# Mutating a minibinder against a carbonic anhydrase/acetyltransferase-like protein

The target is a bacterial carbonic anhydrase/acetyltransferase-like protein of the isoleucine patch superfamily.

Target sequence: MPMFAFEGKRPSVHPEAWIAPTATLVGDVVVEKGASIWYGVVVRADFGRIVIRQGANVQDNSVLHVNDGVCEVGANATVGHSCIVHDCTVGEQALIGNAATILDKAAVGARTLVAAGATVTPGTEVPSEVVAMGSPAKKFVPLTDSARGWVDHNAAIYQELARRHAEGVEEIAEPDRPE

Starting minibinder: RMTPEELRRLAKTMSRKDLFREFFRDMGMTFSDEALAEFFQKMGIDSDDSLISFLAFVYAYSDDKAIIDIVKAYADR

A model of the two together, with the target as the first chain:
């Protein structure tokens, strides 16, 4: 798994975190206990710090970057597939839907679901316990039963999946060839 | 298959472990007390409400193979 020091600053990864073999970490990146970084993720901190809190998951092909401050993914938060999380704060147990973009100085409240494909524009403060929708995200409604299910359960599901990947993923040279 | 309404009703008369077992019985799964205790701890199931929330989520998304596969890993062989 490619990890890089940048100007003397190094990734700090807890022994009980899981980093996929194809994830890339650069600079002052902190990954806490039980957190997972999935395949093709890039986490790059060249002027600031990025913190992935306990039990959070950052899913496949997402990109995290920070300016000169701190970019934080809160405890048990989910960053879905192919997201951009740029110089912002993602609250505890929040769920960033697939392909969503969270921009500079935005704050996503705890237990909030950002809808797939939404854009949270710079400086936007999204309340806790809502579904945030749109590009730009301007519609905030209370959690639906469906959104609550994802917010309540997704992190534990991904923590278990990360354990299974840590134990069961093996790089192979050739695929099986069907008849 | 057990609906969320049935889950709330049965939770009044069944232990959490027995309700969980009953929900998954039609899928051919059985569970030891030890396996359920570990599963509940890892999934944050520590009350009747959190169990009902989890089972209602499985009910709504039972076609999601990942959710079922995670539960099956705790089942007896």
């Amino acid at each position: 798994m490619p990890m890089f020091a940048f100007e003397g600053k190094r990734p700090s990864v807890h022994p009980e975190a899981w980093i996929a073999p194809t994830a890339t970490l650069v600079g002052d990146v902190v990954v806490e206990k039980g957190a997972s970084i999935w395949y093709g993720v890039v986490v790059r901190a060249d002027f600031g710090r990025i913190v992935i809190r306990q039990g959070a998951n950052v899913q496949d092909n997402s990109v995290l970057h920070v300016n000169d401050g701190v970019c934080e993914v809160g405890a048990n938060a989910t960053v879905g597939h192919s997201c951009i999380v740029h110089d912002c704060t993602v609250g505890e147990q929040a769920l960033i839907g697939n392909a969503a973009t969270i921009l500079d100085k935005a704050a996503v409240g705890a237990r909030t679901l950002v809808a797939a494909g939404a854009t949270v524009t710079p400086g936007t403060e999204v309340p806790s316990e809502v579904v945030a929708m749109g590009s730009p995200a301007k519609k905030f409604v209370p959690l639906t039963d469906s959104a609550r299910g994802w917010v309540d359960h997704n992190a534990a599901i991904y923590q278990e999946l990360a354990r299974r990947h840590a134990e069961g993923v093996e790089e192979i040279a050739e695929p099986d060839r069907p008849e | 298959r057990m609906t969320p309404e049935e889950l709330r009703r049965l939770a009044k008369t069944m232990s959490r472990k027995d309700l969980f077992r009953e929900f998954f019985r039609d899928m051919g799964m059985t569970f030891s007390d030890e396996a359920l205790a570990e599963f509940f701890q890892k999934m944050g199931i520590d009350s009747d409400d959190s169990l009902i929330s989890f089972l209602a989520f499985v009910y709504a998304y039972s076609d999601d193979k990942a959710i079922i596969d995670i539960v099956k890993a705790y089942a007896d062989r």

All structures and binding outcomes here are computed predictions, and none has been measured.

## Candidate 1: I70Y

I70Y, in the binder's fifth helix, ranks far higher than the starting design. Ile70 lies against the target's Ile157 and Glu160, and the larger tyrosine keeps both while also reaching Ala156. Its flat ring probably covers this partly nonpolar helix face more fully.

The whole binder shifts too. Its Arg8 forms a salt bridge with the target's Asp145, its Met43 meets His153, and its Ala56 meets Asp145. The binder's Lys42 is no longer close to the like-charged target Arg163, although Ser53 gives up its hydrogen bonds to His153. The gain may owe as much to this repositioning as to the ring itself. I70Y is carried forward.

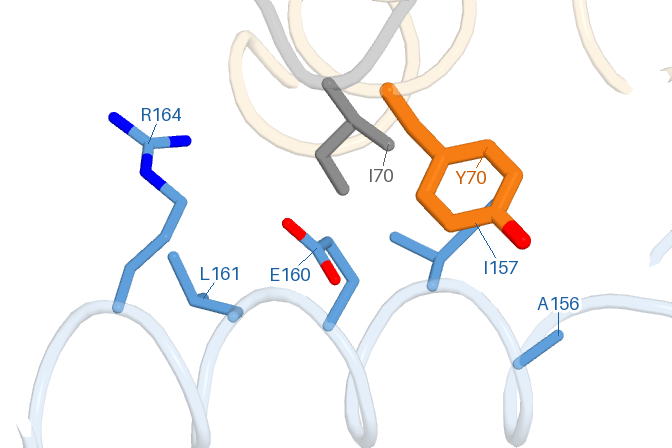
I70Y near target Ala156, Ile157, Glu160, Leu161 and Arg164, with the old side chain in gray, the new one in orange and target residues in blue. In every panel, a dashed line is a polar contact in that particular model; some don't hold up in repeat predictions, and the text doesn't count them.

## Candidate 2: R21K, K42R and Y61H

Together, R21K, K42R and Y61H rank far above the best design so far. The first two, in the binder's second and third helices, exchange one positive side chain for another, and neither position has a steady contact with the target before or after. In the fourth helix, His61 takes over from tyrosine against the target's Trp150, offering a smaller ring that can still lie against an indole.

These contacts do not explain the improvement, and no single mutation can claim it. All three are kept, joining I70Y in the best design so far.

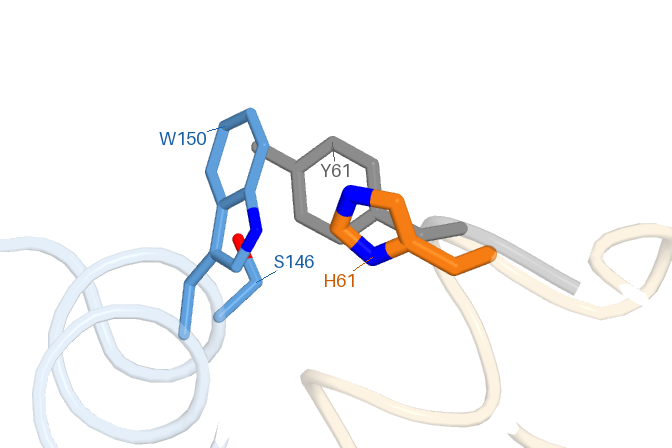
Y61H beside the target's Ser146 and Trp150.

## Candidate 3: F57M

With F57M, the design ranks much lower. Phe57, in the binder's fourth helix, rests against the target's Gly149, Trp150, His153 and Ile157. Methionine holds on to Gly149 and Trp150 but loses the others, and the binder's Tyr70 slips off Ala156.

New hydrogen bonds, from binder Met43 to His153 and from binder His61 to Trp150, do not make up the difference, and binder Arg8 now sits near the like-charged Arg148. The likely lesson is that a thin, flexible chain cannot fill this site as a broad ring does. Phe57 stays.

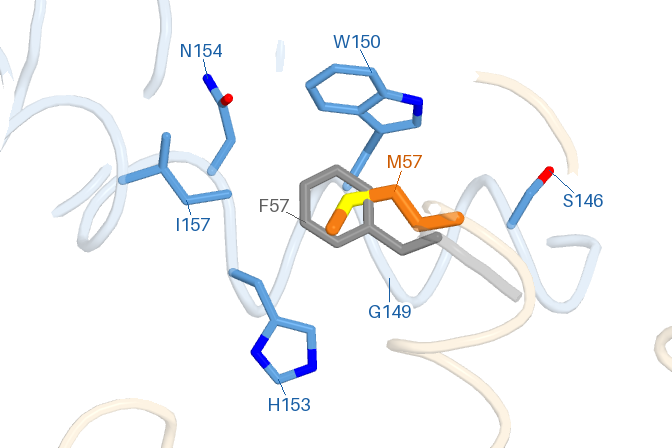
F57M among the target's Ser146, Gly149, Trp150, His153, Asn154 and Ile157.

## Candidate 4: F57M, I67V and Y70V

Combining F57M with I67V and Y70V also ranks far lower than the best design so far. Met57 again misses the target's His153 and Ile157. In the fifth helix, Val67 touches Trp150 where isoleucine touched Ile157, while Val70 trades Ala156 for Leu161.

The binder's Arg42 gains a salt bridge to Glu160 but also approaches the positive Arg163. F57M is costly enough alone that the valines' share cannot be read from this result. None of the three is kept.

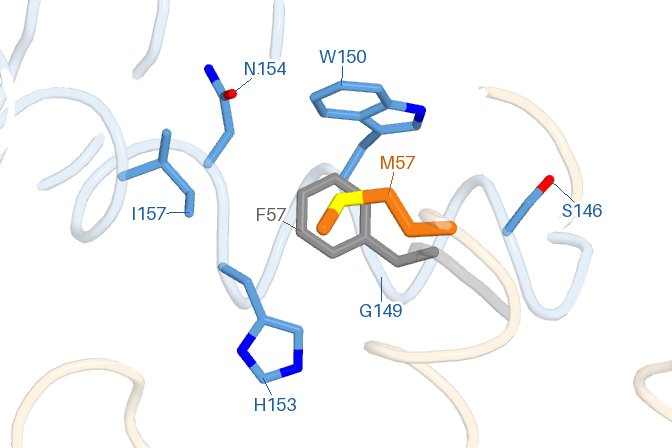
F57M, one of this candidate's mutations, with target Ser146, Gly149, Trp150, His153, Asn154 and Ile157.

## Candidate 5: Y70V

On its own, Y70V ranks far lower. Valine still meets the target's Ile157 and Glu160 and picks up Leu161, but it loses Ala156 and the binder moves. The salt bridge from binder Arg8 to Asp145 breaks, Met43 leaves His153 for Ala156, and Ser53 leaves Arg148. Binder Arg42 ends up against Arg163, positive beside positive.

Both isoleucine and valine fare much worse than tyrosine here, which suggests that being hydrophobic is not enough. The ring's reach may set how the whole binder sits, and Tyr70 remains.

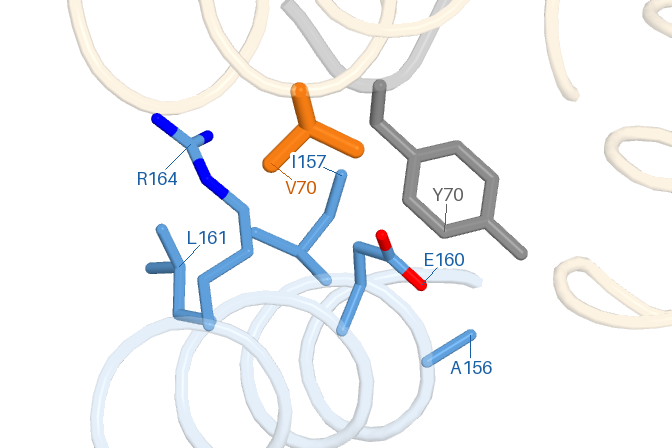
Y70V with the target's Ala156, Ile157, Glu160, Leu161 and Arg164.

## Candidate 6: S53G

S53G drops the design far lower in the ranking. Ser53, in the binder's fourth helix, sits against the target's Arg148, whereas glycine has no side chain and only grazes Asp145 and Gly149. Glycine also tends to loosen helices, so the cost could come from the lost contact, a less stable helix or both. The serine is retained.

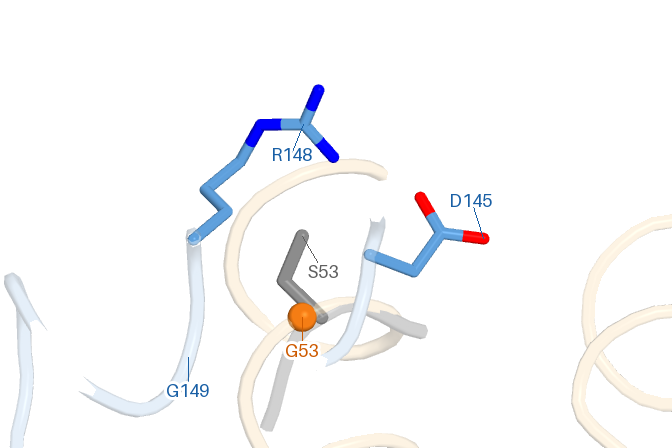
S53G near the target's Asp145, Arg148 and Gly149.

## Candidate 7: M43L, I52V and A56G

The trio of M43L, I52V and A56G ranks much lower. Beforehand, the binder's Met43 contacts His153 from the third helix, while in the fourth Ile52 brushes Asp145 and Ala56 nestles against Asp145 and Ser146. Afterward, the binder cannot be placed reliably, so there are no new contacts to compare.

Leucine is shorter and more branched than methionine, and the other mutations each remove a methyl group. Looser packing is plausible, but the cause is not isolated. All three are dropped.

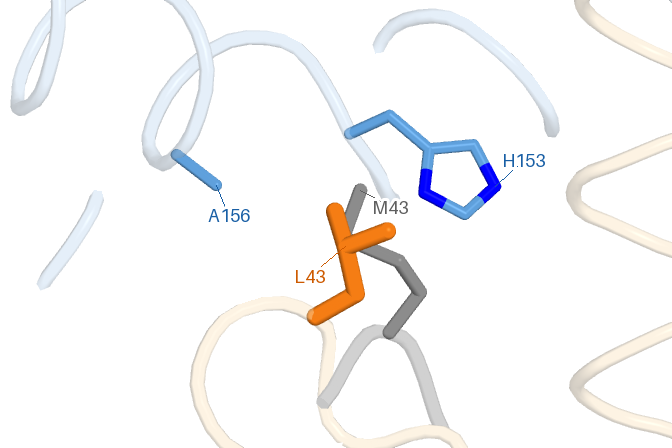
M43L beside the target's His153 and Ala156.

## Candidate 8: I67V

I67V alone ranks about level with the best design so far. The binder's Ile67 leans on the target's Ile157, and the shorter valine only just reaches it. Binder Arg8 also comes close to the like-charged Arg148. Full contact at position 67 seems dispensable, but trimming it brings no advantage, so isoleucine stays.

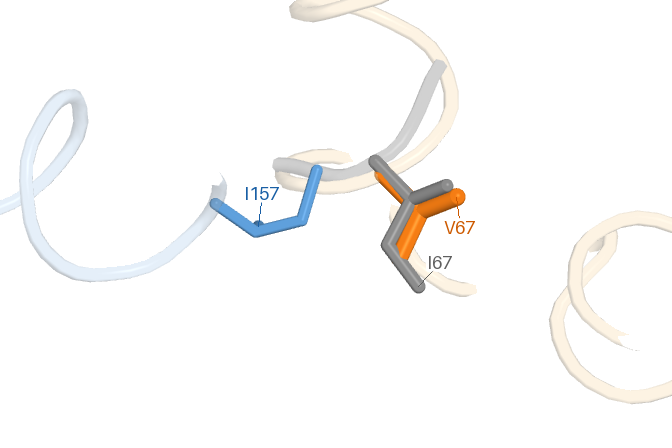
I67V next to the target's Ile157.

## Candidate 9: D64N

D64N ranks far lower. Asp64 sits in the loop between the binder's fourth and fifth helices and has no steady contact with the target, yet with asparagine there is no dependable prediction of the complex.

Direct contacts cannot account for this. Aspartate often stabilizes the start of a helix, so removing its charge might unsettle the binder itself, though that is conjecture. Asp64 is kept.

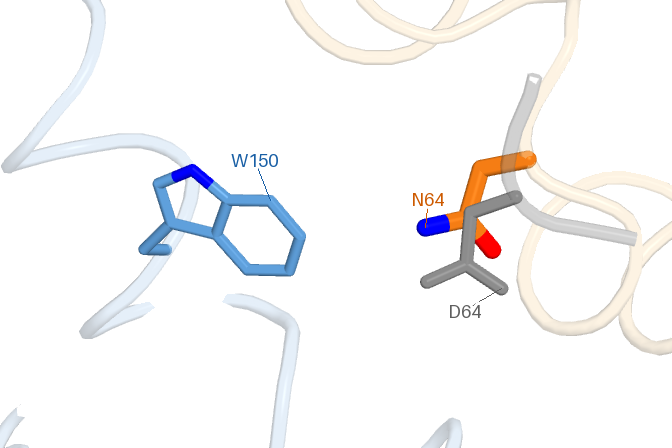
D64N with the target's Trp150.

## Candidate 10: F57M, A66D and D69S

A candidate carrying F57M, A66D and D69S ranks much lower. Besides replacing the Phe57 ring, it alters the binder's fifth helix, where Ala66 touches the target's Leu161 and Asp69 forms a salt bridge with Arg164. Aspartate brings charge to a nonpolar contact, and neutral serine cannot form a salt bridge.

The resulting pose is too uncertain to interpret. With F57M already harmful alone, this says little about the other two mutations, and the set is discarded.

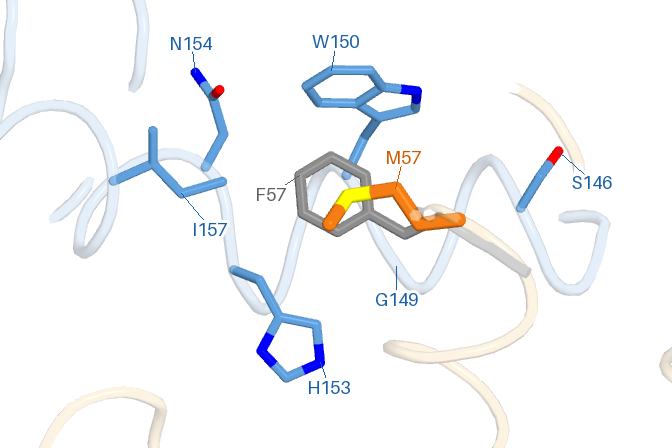
The F57M site in this candidate, with target Ser146, Gly149, Trp150, His153, Asn154 and Ile157.

## Candidate 11: I52T, A66N and Y70R

I52T, A66N and Y70R together rank far below the best design so far. Each makes a binder position more polar: Ile52 at the fringe near Asp145, Ala66 against Leu161, and Tyr70 over Ala156, Ile157 and Glu160.

Arginine could in principle pair with the target's Glu160, but no trustworthy binding arrangement emerges. Lost nonpolar packing is a reasonable guess, though it cannot be pinned on one position. None is carried forward.

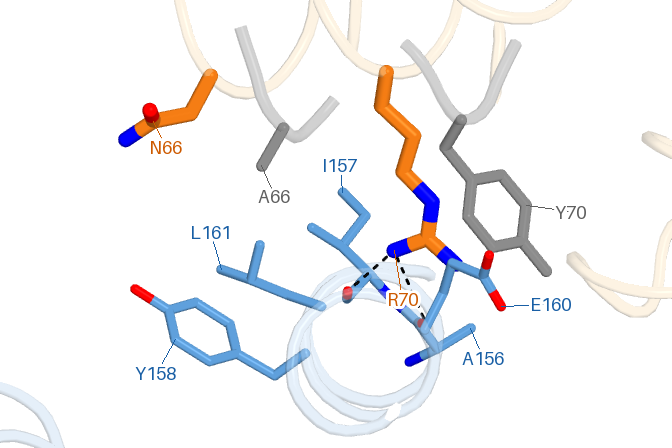
Y70R and A66N near the target's Ala156, Ile157, Tyr158, Glu160 and Leu161.

## Candidate 12: S62P

S62P leaves the ranking essentially unchanged. Neither serine nor proline makes a lasting target contact from this loop just past the binder's fourth helix, and the only new feature is binder Arg8 nearing the target's Arg148. The loop apparently accepts proline's rigid backbone without benefiting from it, so Ser62 remains.

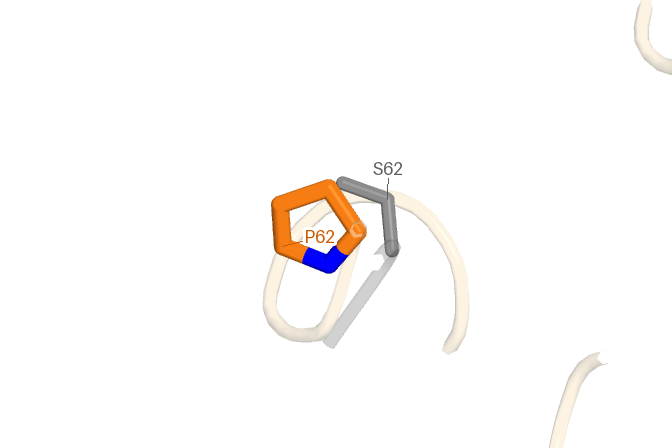
S62P, with no target residue close enough to be drawn.

## Candidate 13: A66D

Taken alone, A66D ranks far lower. The methyl group of the binder's Ala66 sits against the target's Leu161, and with aspartate the prediction no longer settles on a convincing pose.

A carboxylate pressed against leucine would have to shed water without gaining a polar partner, and it needs more room than a methyl. Either could explain the drop, which this mutation is sufficient to cause. Ala66 stays.

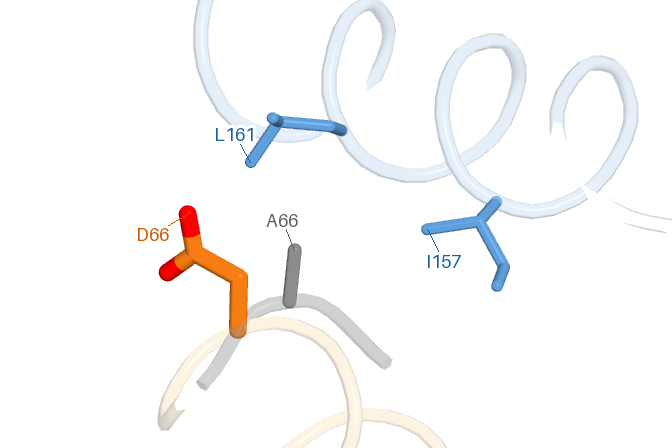
A66D beside the target's Ile157 and Leu161.

## Candidate 14: H61N, I67N and Y70F

With H61N, I67N and Y70F, the design ranks much lower. The binder loses the His61 ring that lies on Trp150, puts a polar amide where Ile67 meets Ile157, and strips the hydroxyl from Tyr70.

Its position on the target becomes uncertain. The asparagines may suit these nonpolar partners poorly, so the result does not show that the tyrosine hydroxyl is needed. The best design so far is unchanged.

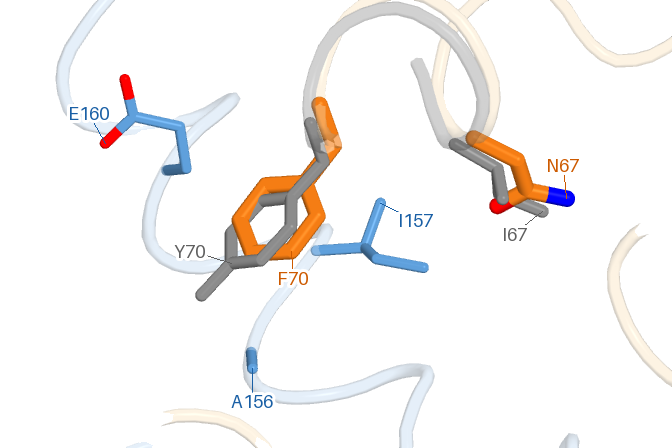
Y70F and I67N with the target's Ala156, Ile157 and Glu160.

## Candidate 15: R8Y, F57Y and A60V

R8Y, F57Y and A60V, made together, rank far lower. Tyrosine at position 8, in the binder's first helix, cannot keep the salt bridge to Asp145. F57Y adds a hydroxyl to a ring already surrounded by target residues, and A60V adds bulk where alanine only skims Ser146.

No reliable complex is predicted. Lost charge pairing and crowding are both possible causes, and this candidate cannot separate them. These mutations are left out.

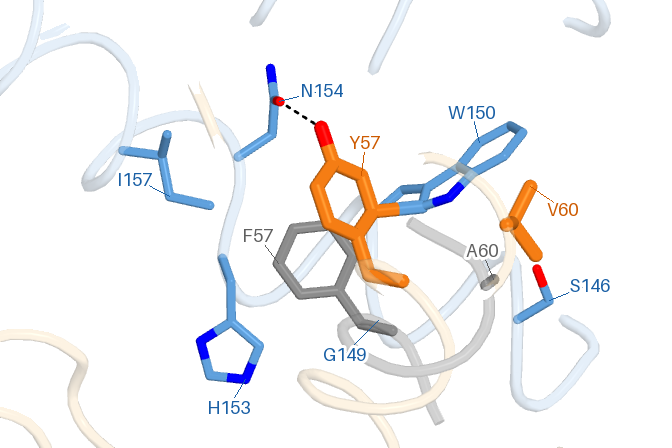
F57Y and A60V among the target's Ser146, Gly149, Trp150, His153, Asn154 and Ile157.

## The final design

The best design overall is candidate 2, carrying R21K, K42R, Y61H and I70Y. It ranks far higher than the start, and its interface is predicted with confidence.

Final sequence: RMTPEELRRLAKTMSRKDLFKEFFRDMGMTFSDEALAEFFQRMGIDSDDSLISFLAFVYAHSDDKAIIDYVKAYADR

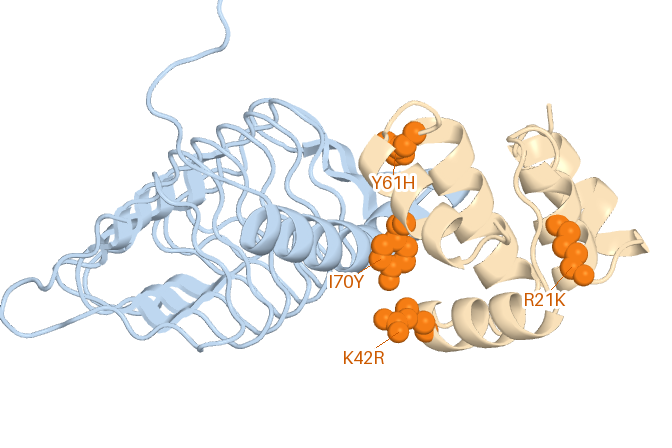
The final complex, with the target in pale blue, the binder in pale orange and side chains that differ from the start as orange spheres.

## What this target wants from a binder

The predictions favor aromatic rings laid along the target's helical surface between Asp145 and Arg164. The clearest cases are binder Phe57, over Gly149, Trp150, His153 and Ile157, and binder Tyr70, over Ala156, Ile157 and Glu160. Around them, the binder's Met43 and Phe54 meet His153, and His61 meets Trp150, though their individual contributions are not isolated.

Small side chains complete the modelled fit, with binder Ala66 against Leu161, Ser53 against Arg148, and Ala56 against Asp145 and Ser146. Position 67 accepts isoleucine or valine. Salt bridges flank the site, from binder Arg8 to Asp145 and from binder Asp69 to Arg164, although neither is tested alone.

The predictions disfavor swapping the rings at 57 and 70 for the smaller aliphatic side chains tried, placing a negative charge against Leu161, or putting glycine at 53. They also favor keeping the binder's Asp64, a reminder that a residue with no steady target contact can still matter.